# Shaping a minibinder against a Bacillota Fic protein

The target was a Fic family protein from Bacillota, represented by a sequence that may cover just one of its domains. Its binding site spanned several helices and the adjoining loops, with a broad hydrophobic surface beside a cluster of charged side chains.

Target sequence: MRESLSLGACSKNVKESINEIIQQNVESVDAAIRLCLYCMRTQIFNDGNKRAAVIFANLYLISQGGGLIIIPEKEIPEFKRLLVAYCEKQIDEEIIAFMKMKCWKKL

The starting design was a helical minibinder of 67 residues: SVPRLRRAARRLHRIAAGSSEYLALFAHGEDDKPELDTMSNAQLLEVVRRDLPKALAFAIEVLGGRQ

A model of the two together, with the target as the first chain:
């Protein structure tokens, strides 16, 4: 069972999970995508969780010089479908490949 | 670091202001806010301006190098 956190509040487990994702992913884009998906699945932000998760991932990615995560309007239905599969089955390979191919813009 | 995260936030706000493509997630991405589907780009940008500080505060808390 997942516990929701208020915006701006952070449990020790959440901070540890985020730092582990960063440490385990050499490329900043791989880390940023996994941060984005982690925040969406765990619903860290109480309001506007998907939007806040993308903003957070981009704050990280831009700060690392790794570009921008941007989900084109035409890709949003497929993104939502893959996100459901990720959240329900925790099968992350398909959505990560999709985001790197369709949702990543180098700045 | 906190200065790097603040610079990233300013850059992201500029990108959102110039990109209808970026704003589309805000119109279609949240199932619990259907009113966003009818908003103009200026109105969607205001949603980004509201949400960006929340995400930045979280990023500073988790990534800002507080030690």
């Amino acid at each position: 069972m997942r516990e929701s956190l208020s915006l701006g509040a952070c449990s020790k487990n959440v901070k540890e999970s985020i730092n582990e994702i960063i440490q385990q992913n050499v490329e900043s884009v791989d880390a940023a995508i996994r941060l984005c998906l982690y925040c969406m699945r765990t619903q860290i932000f109480n309001d506007g969780n998907k939007r806040a998760a993308v903003i957070f991932a981009n704050l990280y990615l831009i700060s690392q010089g790794g570009g921008l995560i941007i989900i084109p309007e035409k890709e949003i239905p497929e993104f939502k479908r893959l996100l459901v599969a990720y959240c329900e089955k925790q099968i992350d390979e398909e959505i990560i490949a999709f985001m790197k191919m369709k949702c990543w813009k180098k700045l | 670091s906190v200065p790097r995260l603040r610079r990233a936030a300013r850059r992201l706000h500029r990108i959102a202001a110039g990109s209808s493509e970026y704003l589309a997630l805000f119109a279609h991405g949240e199932d619990d806010k259907p009113e966003l589907d009818t908003m103009s780009n200026a109105q969607l940008l205001e949603v980004v301006r509201r949400d960006l500080p929340k995400a930045l505060a979280f990023a500073i808390e988790v990534l800002g190098g507080r030690q």

Each mutant was compared with the parent sequence, meaning the best design up to that point. All structures and outcomes described here were predicted by computation, and none was checked in an experiment.

## Helix 4 and the hydrophobic surface

The first mutation, K54D, reversed a charge on binder helix 4 and left predicted binding about the same. The lysine had rested against target L7, while the aspartate lay against target L5. Neither had a charged partner on the target, which may be why the sign of the charge mattered so little. The parent sequence kept its lysine.

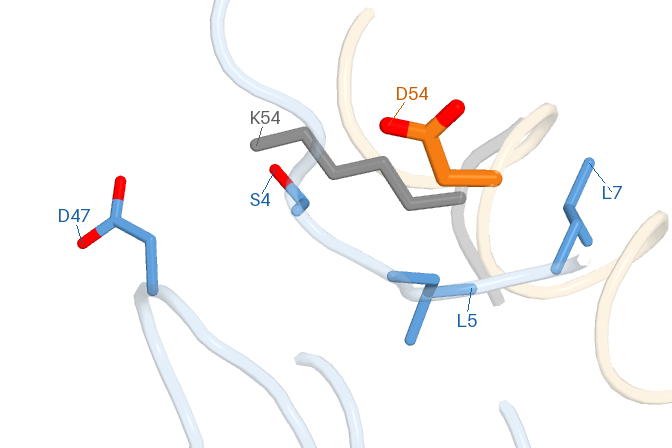
The K54D site, with the old side chain in gray, the new one in orange, and target S4, L5, L7 and D47 in blue. Dashes in these pictures mark polar contacts in a single prediction; the text follows the consensus of the predictions, so the two can differ.

L52W, on the same helix, came out level in the prediction. Leucine had only grazed target I55 and L59, and the larger tryptophan packed against I55. Nearby, binder K54 gained contact with target F45 and a hydrogen bond to the backbone of target D47, while binder A55 met target A52. These additions brought no clear advantage, and the mutation was set aside.

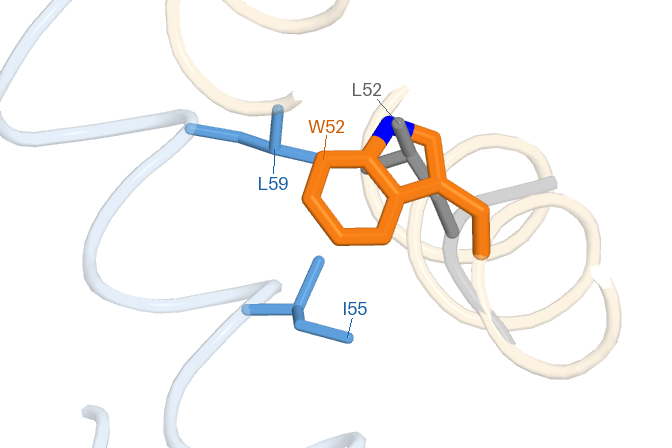
L52W beside target I55 and L59.

## Side chains of helices 1 and 2

With H28Y, at the end of binder helix 2, the mutant was neither superior nor inferior by the score. Histidine had hydrogen-bonded to target E73, touched target I76, and used its backbone to bond with target K80. Tyrosine lay against I76 and K80 without those bonds, and binder E30 also lost its hydrogen bonds to the target backbone. The contacts did not explain why these losses were tolerated. Histidine stayed.

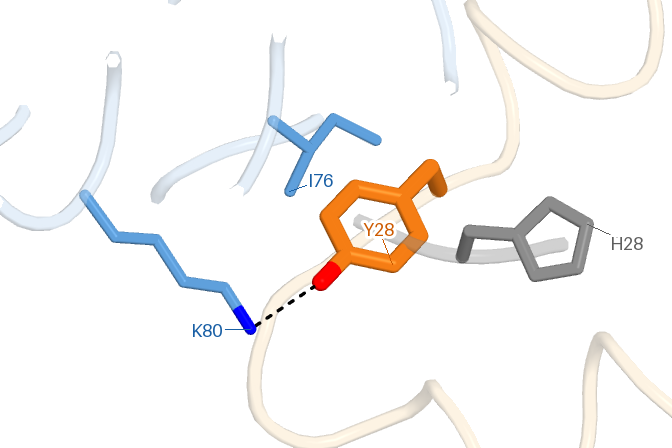
H28Y near target I76 and K80, with the old binder superimposed on the new pose.

L5K, in binder helix 1, was predicted to diminish binding severely. The leucine had made only glancing contact with target L59 and S63, yet with lysine the binder could no longer be placed reliably on the target. A charge may have been costly beside this hydrophobic patch, or it may have disturbed the binder's own packing. Without a dependable structure, both ideas remained conjecture, and the mutation was dropped.

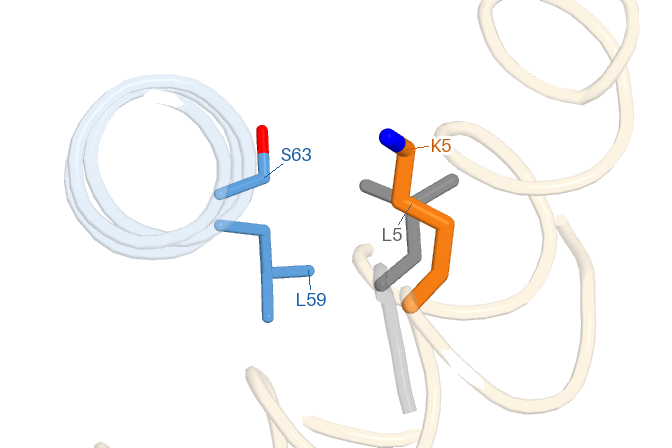
L5K with target L59 and S63.

Shortening an acidic side chain on helix 2, E21D, made little difference to the prediction. Glutamate had lain across target I70 and P72. Aspartate kept the P72 contact and hydrogen-bonded to the backbone of target E73, but this brought its negative charge close to that of E73. The bond and the repulsion plausibly offset each other, and the parent sequence was unchanged.

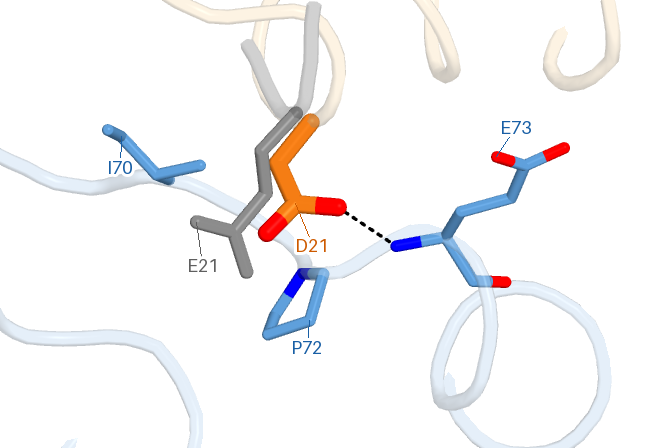
E21D alongside target I70, P72 and E73.

## The loop after helix 2

G29L came out ahead in the prediction. Glycine, at the start of this binder loop, had offered only a backbone hydrogen bond to target K50. Leucine packed against target K50 and F79, and its backbone bonded to target K80 instead. Binder D31 also settled against K80.

The likely benefit was that leucine covered nonpolar surface that glycine, lacking a side chain, could not reach. Although lysine is charged at its tip, its hydrocarbon stem can join a phenylalanine ring in cradling a hydrophobic residue. G29L became part of the parent sequence.

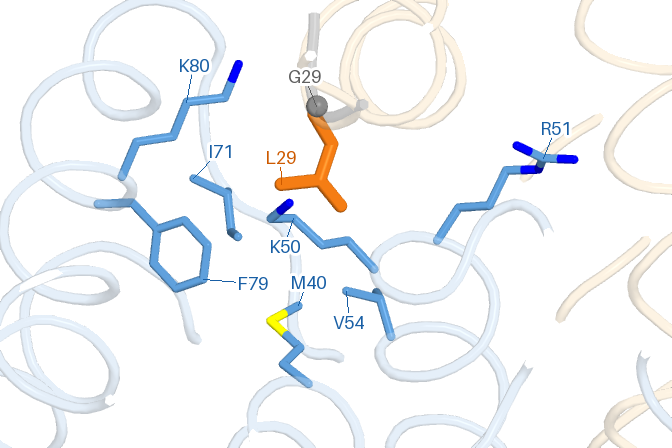
G29L among target M40, K50, R51, V54, I71, F79 and K80.

Next door, E30D was on a par with the new parent sequence by the score. Glutamate had touched target G48 and K50 and accepted hydrogen bonds from the backbone of target K50 and R51. The shorter aspartate still touched G48, but formed a salt bridge with R51 in place of those bonds. One way of satisfying a carboxylate apparently substituted for another. Glutamate was retained.

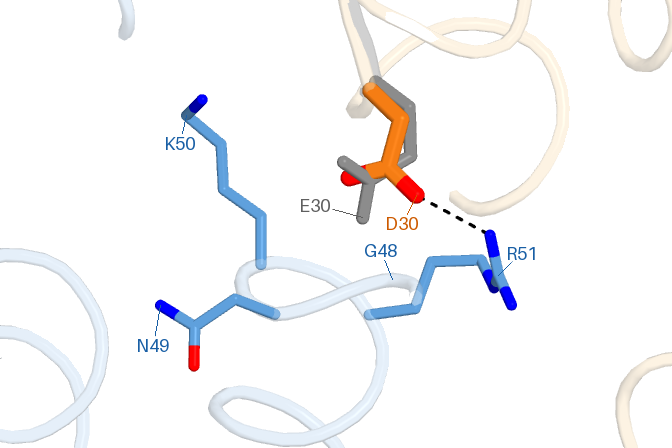
E30D next to target G48, N49, K50 and R51.

## Across helix 2, helix 4 and their loops

With Y22Q, on binder helix 2, the modelled interface deteriorated sharply. In the parent sequence, tyrosine hydrogen-bonded to target N58 while lying against target L68 and I70. Glutamine kept only the I70 contact. The losses extended to neighbours: binder I15 left target L107, and binder E21 lost both target I70 and its salt bridge to target K105.

New packing by binder L5 and L25 did not compensate. Glutamine can form hydrogen bonds, but it probably lacked the reach and the broad ring that let tyrosine serve polar and nonpolar partners together. Tyrosine stayed.

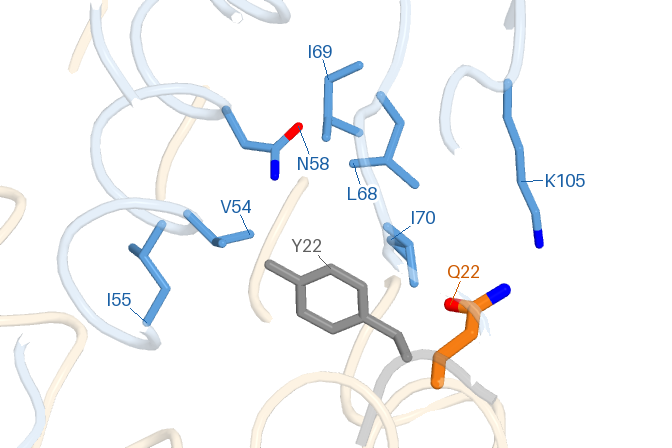
Y22Q with surrounding target residues, including N58, L68, I70 and K105.

K54W, back on helix 4, came out far behind in the prediction. Lysine had been resting on target L5, whereas tryptophan contacted target I18, and the binder shifted on the site. Some new packing formed around helix 2, but binder I15 lost target L107, binder E21 lost target I70, and binder L29 lost its backbone bond to target K80. Since aspartate had been tolerated here, the bulky ring was a likelier cause than the missing positive charge. The mutation was discarded.

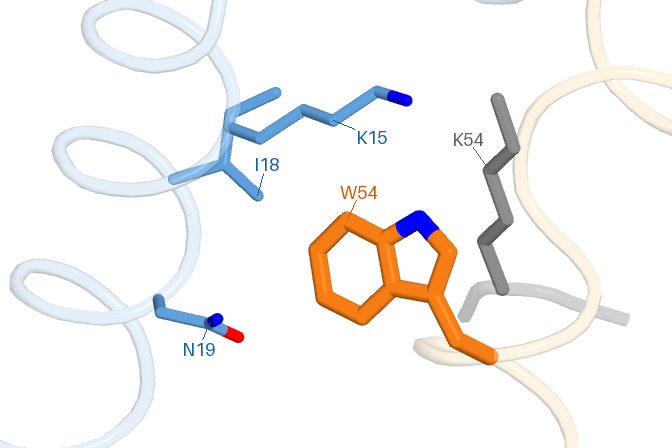
K54W near target K15, I18 and N19, with the old binder overlaid on the new pose.

A charge reversal in the loop after helix 2, E30K, was inferior by the score. Glutamate's hydrogen bonds to the backbone of target K50 and R51 disappeared, and lysine found no lasting partner on the target. Binder L29 gained target R51 but lost F79, and binder H28 lost its hydrogen bond to target E73.

Backbone NH groups flanked by basic side chains make a natural site for an anion. That would explain why either acid served here while lysine did not. The parent sequence kept E30.

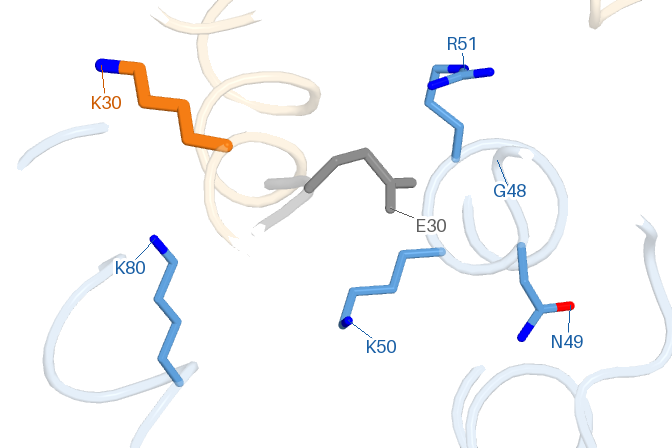
E30K with target G48, N49, K50, R51 and K80.

Near the binder's C terminus, R66M left the prediction essentially unmoved. Arginine had hydrogen-bonded to target N19 and leaned on target I22. Methionine touched both without the bond, suggesting that a long, flexible side chain was enough at this edge of the site. It was not carried forward.

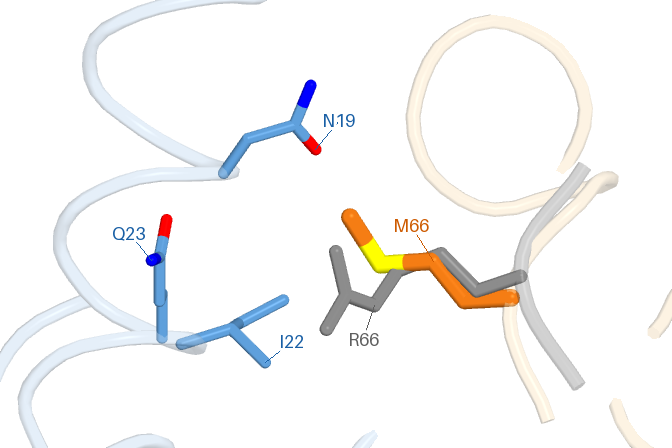
R66M beside target N19, I22 and Q23.

## Along the target from K50 to S63

L12Y, on binder helix 1, tied with the parent sequence in the prediction. Tyrosine packed against target I55, N58 and I62, just as leucine had, and binder A55 picked up a contact with target F56. The ring evidently fitted, but its hydroxyl found no hydrogen bond on the target. Leucine remained.

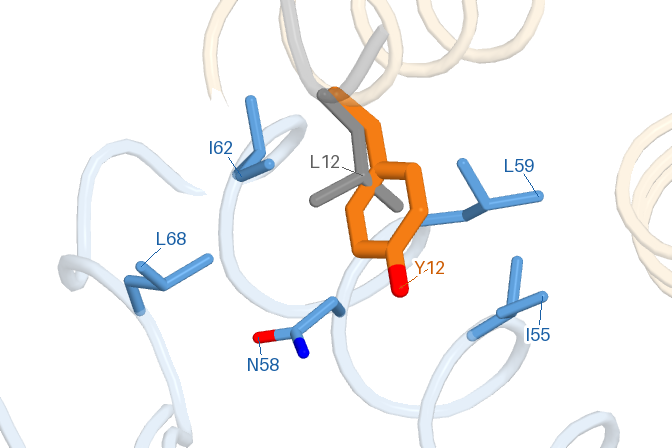
L12Y facing target I55, N58, L59, I62 and L68.

F26V, on helix 2, was predicted to boost binding. Phenylalanine had packed against target R51 and I55, whereas the small valine merely brushed R51. The gains appeared elsewhere: binder A24 met target E73, binder L25 met target I70, and binder D51 reached target I55. Meanwhile, binder Y22 lost target L68 and binder L52 lost target L59.

Valine's own contacts could not account for the result. One reading is that the ring had crowded the interface, and removing it let the neighbours settle more comfortably. F26V joined G29L in the parent sequence.

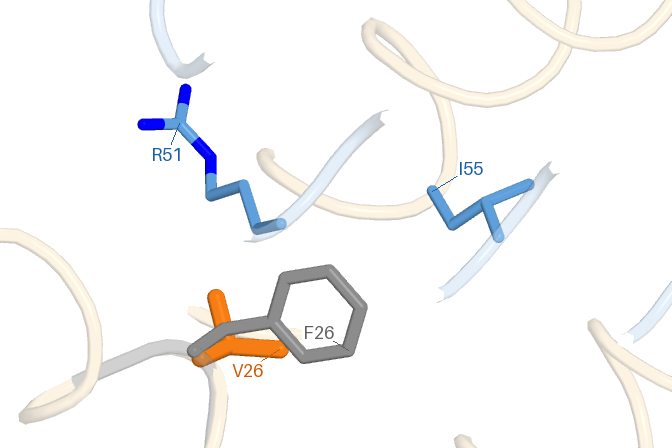
F26V opposite target R51 and I55.

With L12I, on helix 1, the modelled interface neither improved nor deteriorated. Isoleucine kept leucine's contacts with target N58 and I62 but traded I55 for L59. Binder A8 lost target S63, and binder R11 lost target I62. Together with the tyrosine mutant, this suggested that position 12 accepted nonpolar bulk in several shapes. Leucine was kept.

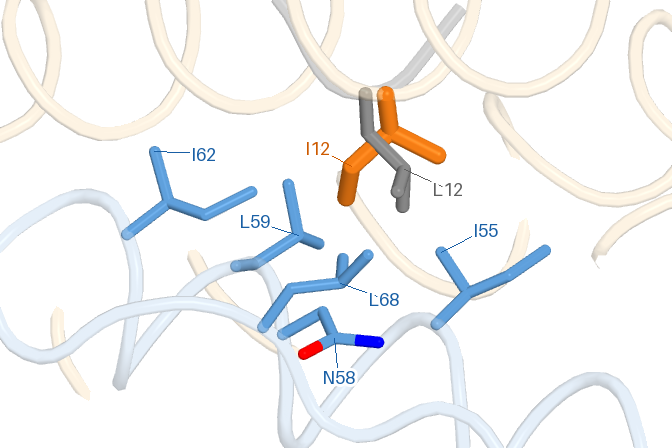
L12I against target I55, N58, L59, I62 and L68.

E30D was then repeated in the loop with F26V present, and predicted binding again held steady. As before, aspartate exchanged glutamate's hydrogen bonds to the target backbone for a salt bridge with target R51. This time binder D31 also lost its salt bridge to target K50. The repeat supported the idea that charge mattered more than length at position 30, and glutamate stayed.

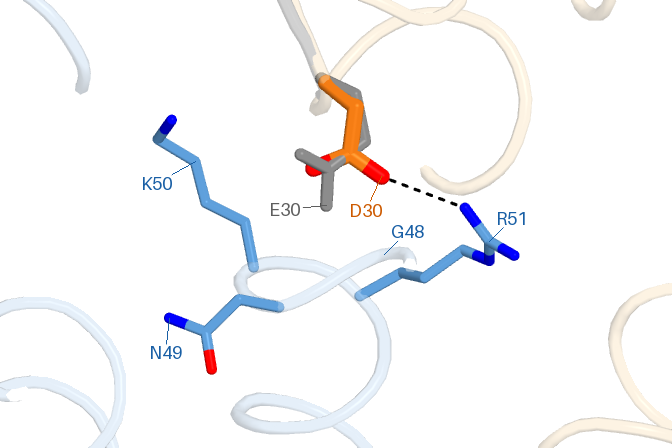
E30D near target G48, N49, K50 and R51.

L5W, on helix 1, roughly matched the parent sequence by the score. Leucine now rested on target L59, and tryptophan extended that contact to target Y60 and S63. Binder E30 and L36 gained packing against target R51, while binder D51 lost it and binder A8 left S63. The wider reach brought no net benefit, so leucine remained.

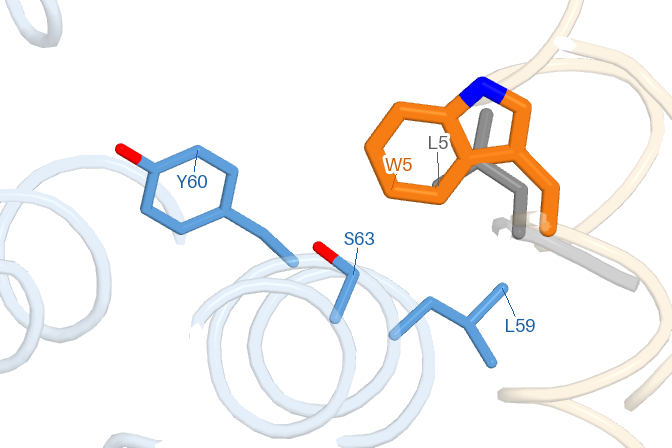
L5W alongside target L59, Y60 and S63.

At the same position, L5M had no appreciable effect on predicted binding. Methionine lay against target L59 as leucine had, and binder A55 gained target F56. With three hydrophobic residues performing alike and lysine far behind, nonpolar character seemed to matter more than size here. The mutation was not kept.

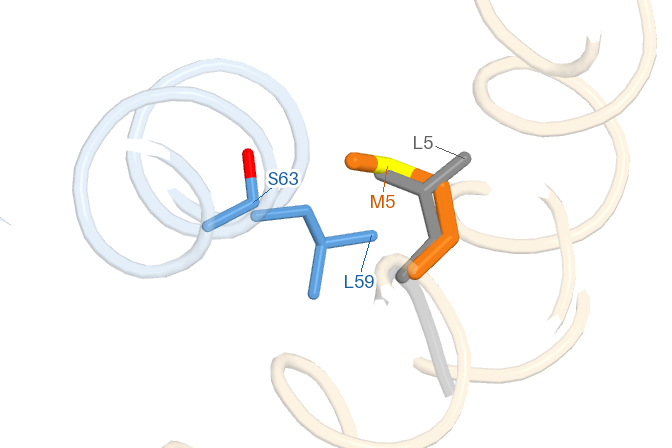
L5M beside target L59 and S63.

## The whole interface

The best design overall carried F26V/G29L. It was far superior to the starting design by the score, and its interface was predicted with confidence.

Final sequence: SVPRLRRAARRLHRIAAGSSEYLALVAHLEDDKPELDTMSNAQLLEVVRRDLPKALAFAIEVLGGRQ

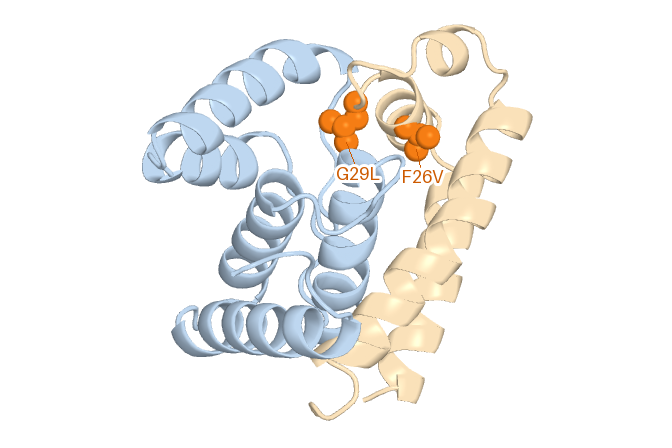
The final complex, with the target in pale blue, the binder in pale orange and the F26V/G29L side chains as orange spheres.

The predictions favored a binder with a broad nonpolar face. On helix 4, A55, L56, F58, A59, V62 and L63 covered the surface around target I18, F45, I55, F56 and L59. Binder A8, L12, I15 and L25 continued that cover toward target I62, L68 and I70. Of these, only position 12 was varied, and leucine, isoleucine and tyrosine all served. The preferred designs also had tyrosine at 22, the smaller valine at 26, and leucine at 29 against target K50 and F79.

At the charged end of the site, the predictions favored an acid at binder position 30, beside target K50 and R51, with binder D31, K33 and D51 supplying nearby salt bridges. They argued against lysine at positions 5 and 30, glutamine in place of the ring at 22, and a bulky tryptophan at 54.